Minibinder variants against MraZ

Target, the bacterial transcriptional regulator MraZ: MDYFQRKLDDKRRLTIPSELREEFSSGVVITRGFKKYLHMYPKAVWDQLVEPELQGSILDETIADLNVKFRYGKIEAEMDVKQGRIVIEQNLLDYSEIDRELVAVRAGKYWRLMKP

Starting minibinder, 63 residues: GLTPEDIEKLNLSQIVDLLEHAPLSVAELRSMAEKLKRKGSYFLEMMARDHLKDRRAADAANQ

Here is the predicted structure of the unmutated complex.
């Protein structure tokens, strides 16, 4: 599966398709992306590829700016056991201009979330 | 546009800002991805190459 479309429920929950639940079994991370997109990562991918690039001296303003961009509104959670749902924080929906419907597209090791 | 030398001088925050806001050309995005690869910034390299794919598709649609 390389793309899907979903409607968020009344509690801002995204249902992860069952075909992808093994990929996200380590947990799900959702962040701001670029140009009004959100990024959705398996937690293992976030920990291995993204987190190390956000580390650095707390006095380095460049590192601080990167941390602010990718941590503001960041969701990190496990999917619920029964239905594979994860809550998307309202701040992220505002950033991406997603109302209720979204499209998810595989972008290599992560997924791009955007309004239809 | 940005030369390879200009791109070599950018810090990571500037690269993120350019990816966010600038209409970067294929050549600029390629140079940016190559720099990020040499620096071991593999996450940002992946982002730059994602932008490169988008830009190539946009250029092809306009030809």
């Amino acid at each position: 599966m390389d793309y899907f479309q979903r409607k968020l429920d009344d509690k801002r929950r995204l249902t992860i398709p069952s075909e992808l639940r093994e990929e996200f079994s380590s947990g799900v991370v959702i962040t701001r992306g670029f140009k009004k997109y959100l990024h959705m990562y398996p937690k293992a991918v976030w920990d291995q590829l993204v987190e190390p690039e956000l580390q650095g001296s707390i006095l380095d303003e460049t590192i601080a700016d990167l941390n602010v961009k990718f941590r503001y509104g960041k969701i990190e959670a496990e999917m619920d056991v029964k239905q594979g749902r994860i809550v998307i924080e309202q701040n992220l929906l505002d950033y991406s201009e997603i109302d209720r419907e979204l499209v998810a597209v595989r972008a290599g090791k992560y997924w791009r979330l955007m309004k239809p | 546009g940005l030369t390879p030398e200009d791109i070599e001088k950018l810090n990571l925050s500037q690269i993120v800002d350019l990816l966010e806001h600038a209409p970067l050309s294929v050549a600029e995005l390629r140079s940016m991805a190559e720099k990020l690869k040499r620096k071991g910034s593999y996450f940002l390299e992946m982002m730059a190459r994602d932008h490169l794919k988008d830009r190539r598709a946009a250029d092809a649609a306009n030809q």

The site spanned helices and strands of MraZ. Binder helix 2 lay against target Phe34, Thr62, Leu66 and Lys69, while helix 4 ran from target Glu53 across an aromatic surface to Arg112. All structures and binding effects described here were predicted by computer, and none was measured. Each design made one mutation in the working design, the best binder up to that point.

The first design changed leucine 44 to arginine in helix 4, where the leucine backbone hydrogen-bonded to target Glu53. This was expected to reduce affinity. No reliable pose emerged, suggesting that a charged side chain fitted poorly despite the nearby glutamate.

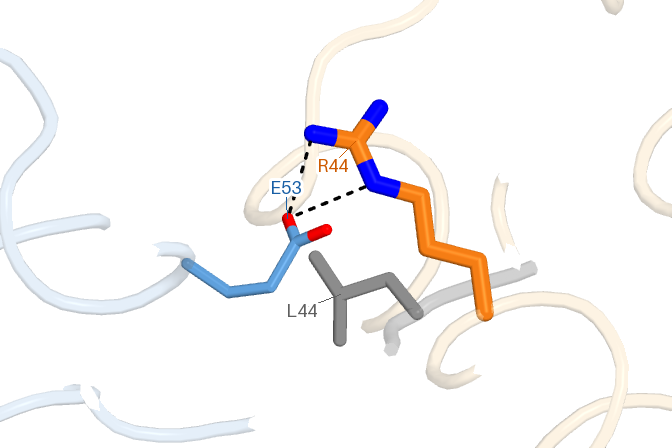
Leucine 44 to arginine beside target Glu53, with the old side chain gray, the new one orange and the target blue. Dashes in these pictures mark polar contacts in a single prediction; the discussion ignores those that don't recur across predictions.

Aspartate 50 to tyrosine, also in helix 4, replaced a hydrogen bond donor-acceptor pairing with target Tyr110 and a salt bridge to Arg112. Predicted affinity fell. The binder could not be placed with confidence, perhaps because the ring was too bulky.

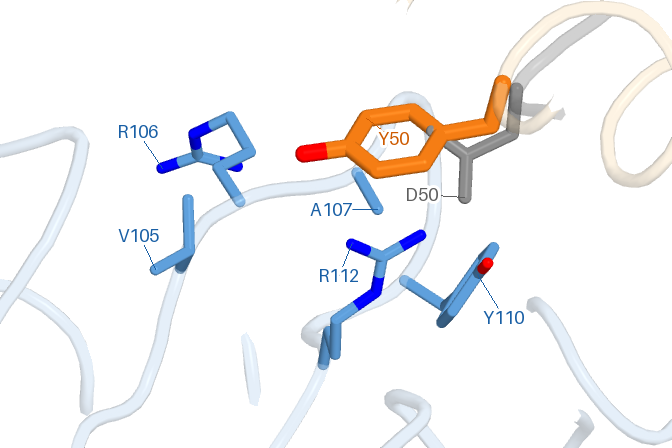
Aspartate 50 to tyrosine, with target Ala107, Tyr110 and Arg112.

Glycine 40 to tyrosine altered a loop residue that only grazed target Glu53. The mutation was expected to lower affinity and left the pose uncertain. The loop may have needed glycine's flexibility.

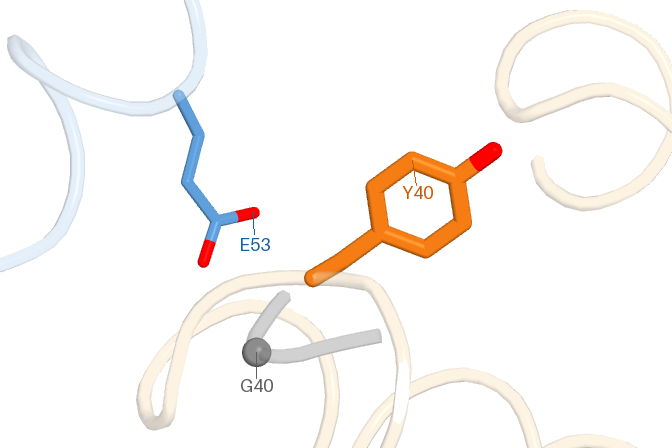
Glycine 40 to tyrosine, overlaid on the earlier pose near target Glu53.

In helix 2, serine 13 to aspartate changed a residue that touched target Thr62 and hydrogen-bonded to Asp65. Reduced affinity was expected. No dependable complex formed in the model, plausibly because the new carboxylate repelled Asp65.

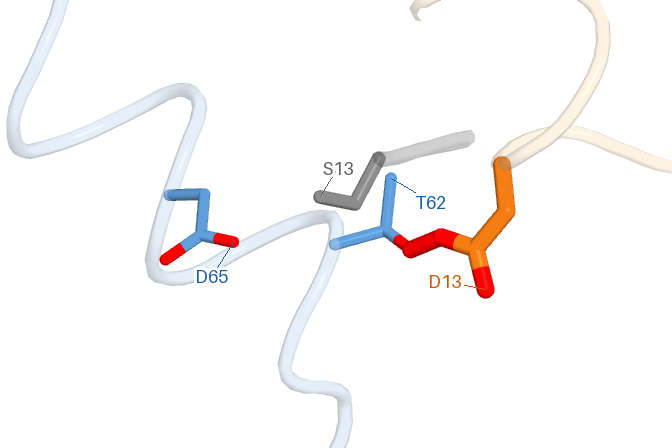
Serine 13 to aspartate, with target Thr62 and Asp65.

Phenylalanine 43 to asparagine removed a helix 4 ring nestled among target Tyr41, Val50, Glu53 and Phe70, at a position whose backbone also bonded to Glu53. Affinity was expected to drop. The pose became unclear, and a small polar amide probably could not fill this largely hydrophobic pocket.

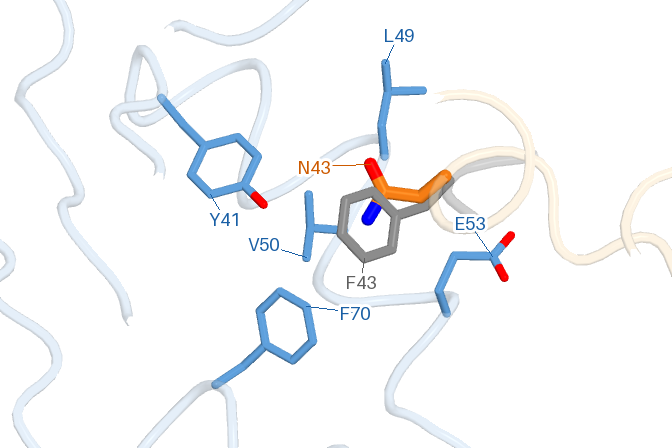
Phenylalanine 43 to asparagine among target Tyr41, Val50, Glu53 and Phe70.

Phenylalanine 43 to serine took the same ring out of the same pocket. It too was expected to reduce affinity, and it gave no trustworthy pose, again pointing to a need for nonpolar bulk.

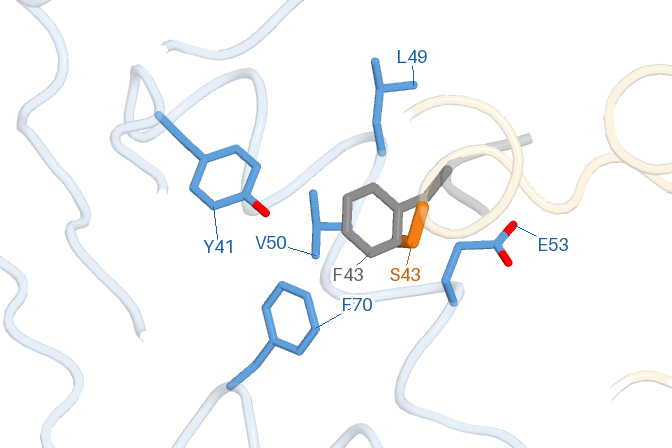
Phenylalanine 43 to serine among target Tyr41, Val50, Glu53 and Phe70.

Methionine 46 to glutamine changed a helix 4 side chain resting on target Tyr110. The prediction was for reduced affinity. Placement was unresolved, possibly because an amide suited the aromatic surface less than a nonpolar group did.

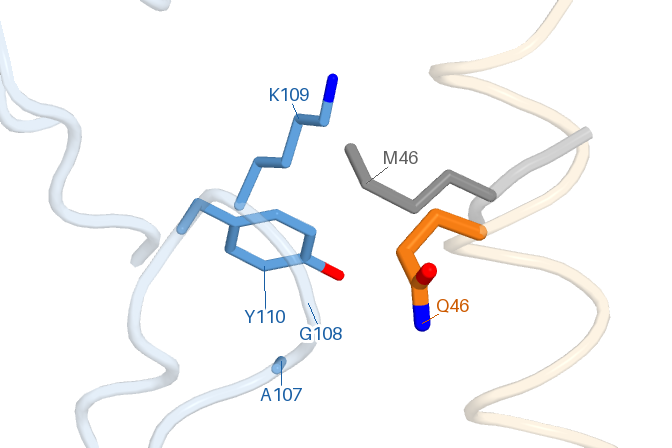
Methionine 46 to glutamine, with target residues Ala107 to Tyr110.

Glutamate 20 to aspartate shortened a helix 2 residue that touched target Phe34, hydrogen-bonded to the Lys35 backbone and formed a salt bridge with Lys69. This was expected to enhance affinity, and it became the working design. Aspartate kept those interactions. Elsewhere, the backbone of binder Ala22 gained a hydrogen bond to target Lys35, while binder Asp50 lost its salt bridge to target Arg112. The shorter acid may have let the binder settle closer to the Lys35 loop.

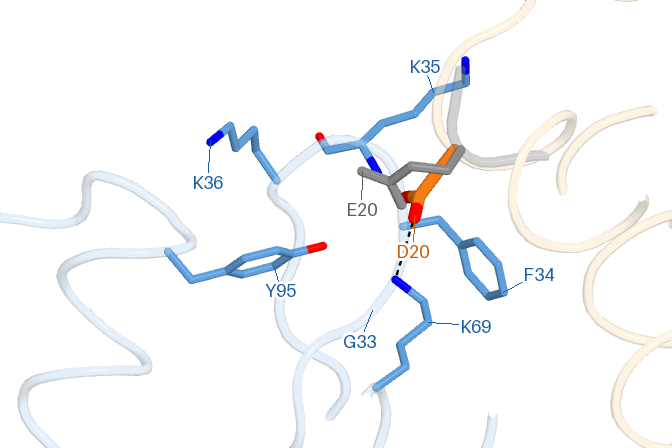
Glutamate 20 to aspartate, with target Phe34, Lys35 and Lys69.

Methionine 46 to valine trimmed the side chain lying on target Tyr110. Expected affinity was essentially unchanged, so methionine stayed. Valine only brushed target Leu49 and Tyr110, but binder Val16 and Phe43 gained contacts with target Phe34 and Leu49, respectively, which may have compensated.

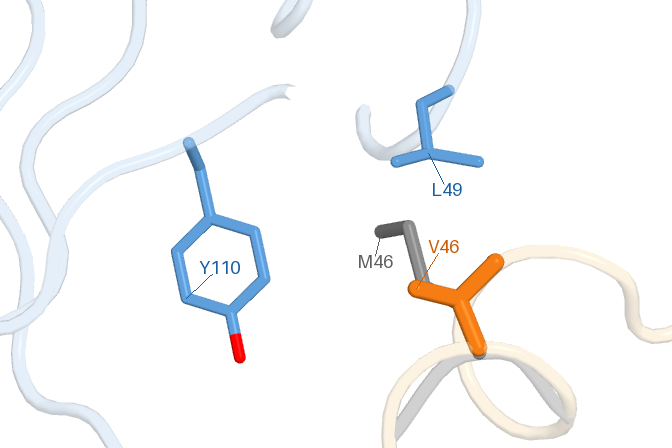
Methionine 46 to valine, with target Leu49 and Tyr110.

In helix 4, methionine 47 to valine replaced a residue touching target Phe34, His39 and Tyr110. Enhanced affinity was predicted, and the mutation was carried forward. Valine gave up His39 but held both other rings. Binder Met46 now reached target Gly108 and Lys109, and binder Asp50 met target Ala107, suggesting that a compact side chain let the helix sit more snugly.

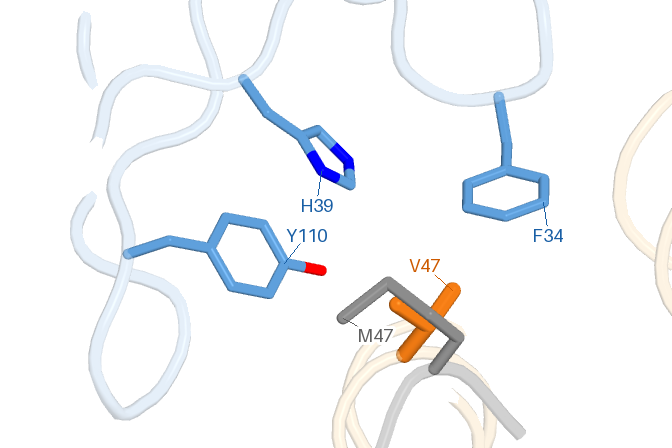
Methionine 47 to valine, with target Phe34, His39 and Tyr110.

Aspartate 50 to isoleucine removed an acid that, in this working design, touched target Ala107, hydrogen-bonded to Tyr110 and once more paired with Arg112. The mutation was expected to enhance affinity and was kept. Isoleucine lay against Ala107 and Tyr110, so a modest hydrophobic group apparently outweighed the lost polar bonds, perhaps because it cost less to pull away from water.

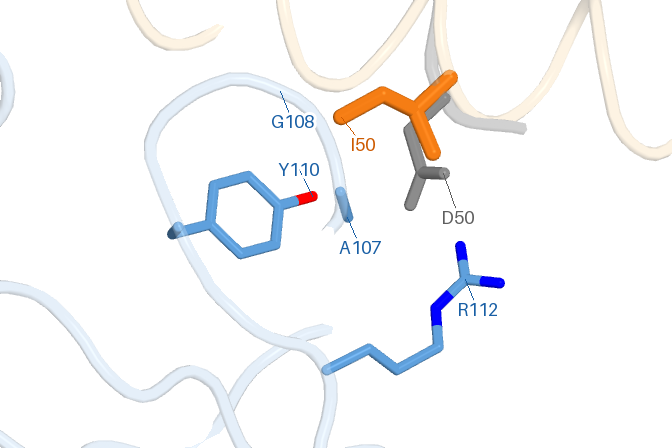
Aspartate 50 to isoleucine, with target Ala107, Tyr110 and Arg112.

Leucine 19 to serine altered a helix 2 contact with target Phe34. Affinity was expected to decline. Serine still touched Phe34 and its backbone bonded to target Lys35. Binder Leu12 gained target Thr62, but binder His51 lost its contact with Lys35. The additions probably could not replace leucine's hydrophobic cover over the ring.

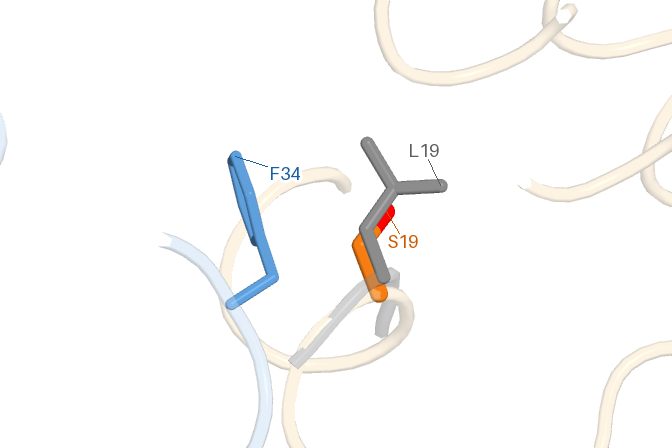
Leucine 19 to serine beside target Phe34.

Leucine 44 to aspartate put an acid where the binder backbone bonded to target Glu53. A large reduction in affinity was expected. No credible pose remained. Repulsion from Glu53 may have contributed, although the earlier arginine result suggested that leucine's nonpolar character also mattered.

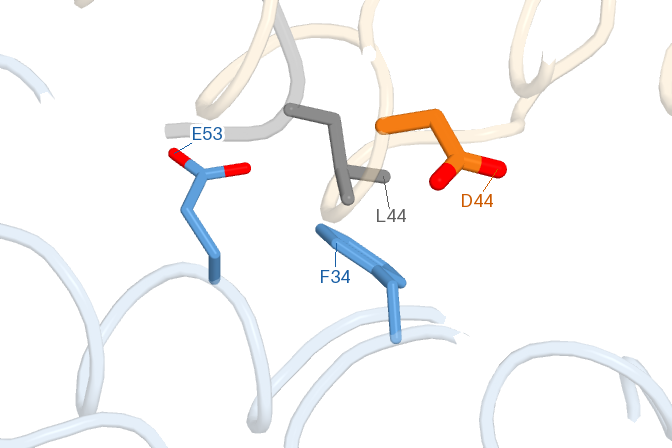
Leucine 44 to aspartate, with target Phe34 and Glu53.

Isoleucine 50 to arginine exchanged the side chain seated on target Ala107 and Tyr110. This was expected to reduce affinity sharply. Arginine bonded to the backbone of target Arg106 and touched Ala107 and Arg112, but left Tyr110. Lost packing and neighboring positive charges were likely causes.

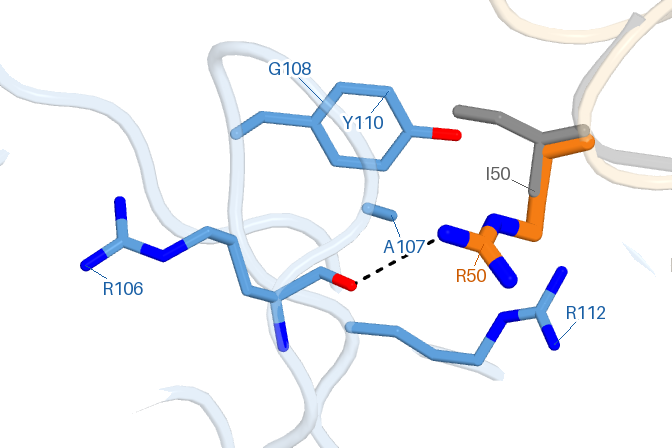
Isoleucine 50 to arginine, with target Arg106, Ala107, Tyr110 and Arg112.

Aspartate 20 to arginine reversed the charge of the residue engaging target Phe34, Lys35 and Lys69. Predicted affinity fell steeply. The binder had no well-defined placement, consistent with a long cation being repelled by the lysines.

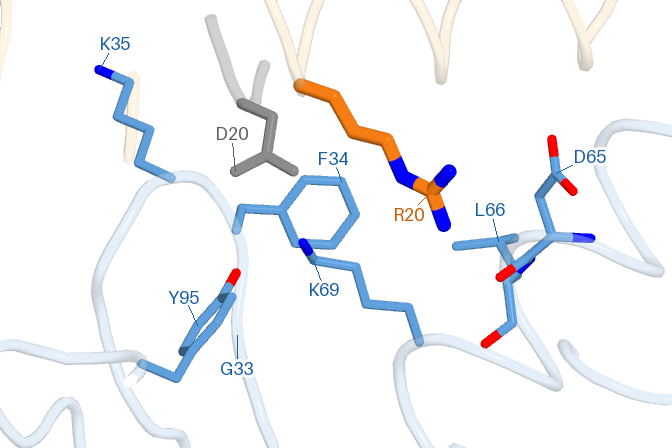
Aspartate 20 to arginine, with target Phe34, Lys35 and Lys69.

Aspartate 20 to histidine offered those same target residues a largely neutral ring. It was expected to reduce affinity. Histidine touched target Phe34, Lys35 and Tyr95 and kept the bond to the Lys35 backbone, but a hydrogen bond replaced the Lys69 salt bridge. Binder Ala22 and His51 also lost hold of Lys35. Extra packing seemed a poor substitute for a short acid.

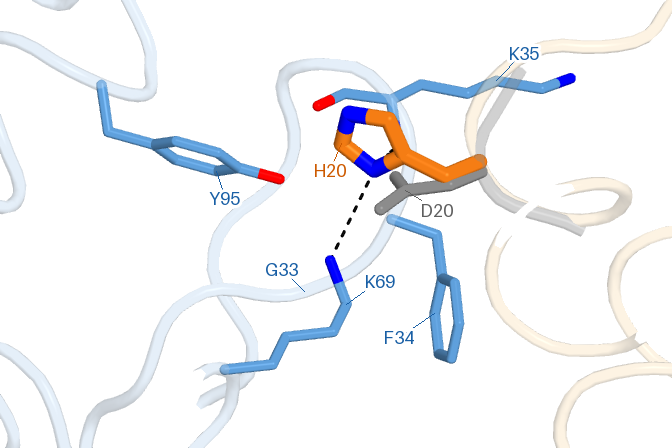
Aspartate 20 to histidine, with target Phe34, Lys35, Lys69 and Tyr95.

Histidine 51 to tryptophan enlarged a helix 4 residue lying against target Phe34 and Lys35. Much lower affinity was expected. Tryptophan retained both partners and added target Tyr37, so the contacts did not explain the result.

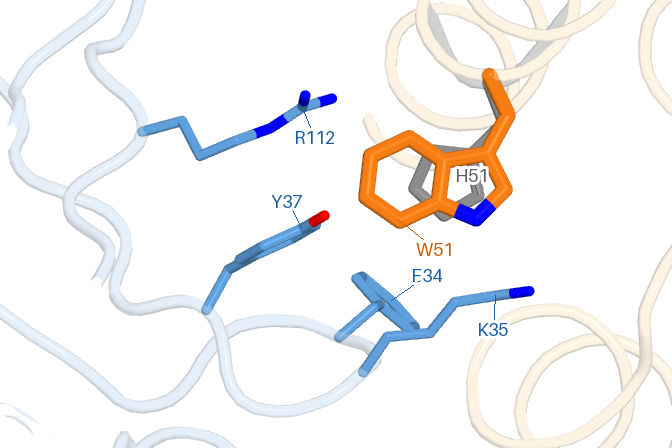
Histidine 51 to tryptophan, with target Phe34, Lys35 and Tyr37.

Further along helix 4, aspartate 54 to leucine removed the acid paired with target Arg112. The mutation was expected to reduce affinity greatly. The pose became unreliable, suggesting that the salt bridge anchored this end of the helix.

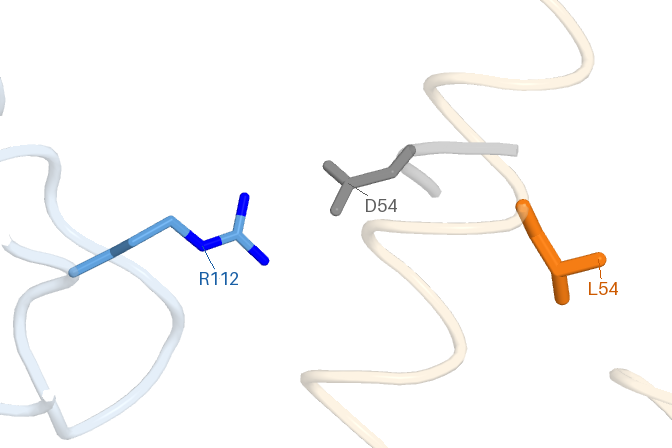
Aspartate 54 to leucine, overlaid on the earlier pose near target Arg112.

Isoleucine 50 to proline changed the residue covering target Ala107 and Tyr110. A severe loss of affinity was predicted. Proline made no lasting target contact, binder Val16 lost target Lys69, and binder His51 lost target Phe34 and Lys35. Lacking a backbone amide hydrogen, proline probably distorted helix 4.

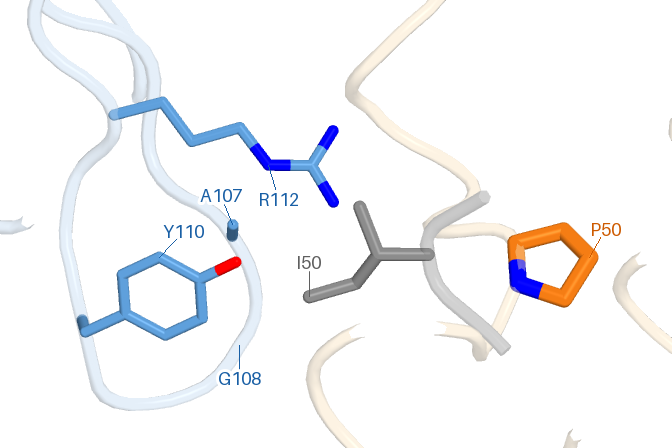
Isoleucine 50 to proline, with target Ala107, Tyr110 and Arg112.

The best design overall combined glutamate 20 to aspartate, methionine 47 to valine and aspartate 50 to isoleucine. Its interface was modelled with confidence, and its expected affinity was far above that of the start.

Its sequence: GLTPEDIEKLNLSQIVDLLDHAPLSVAELRSMAEKLKRKGSYFLEMVARIHLKDRRAADAANQ

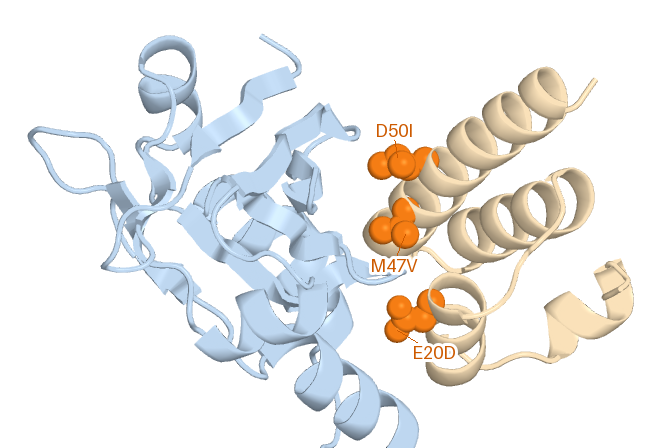
The final complex, with MraZ pale blue, the binder pale orange and the mutated side chains as orange spheres.

The predictions favored a hydrophobic binder face with acids at its edges. At the center, binder Phe43 filled the pocket by target Tyr41 and Phe70, while nonpolar Leu19, Met46 and the compact Val47 and Ile50 of the binder covered target Phe34 and Tyr110. At the edges, they favored a short acid at binder position 20 for target Lys35 and Lys69, and an acid at 54 for target Arg112. They also supported keeping binder Ser13, Gly40, Leu44 and His51. They disfavored placing like charges together, along with polar replacements at binder positions 19, 43 and 46, either charge at 44, bulkier rings at 40, 50 and 51, and proline within helix 4.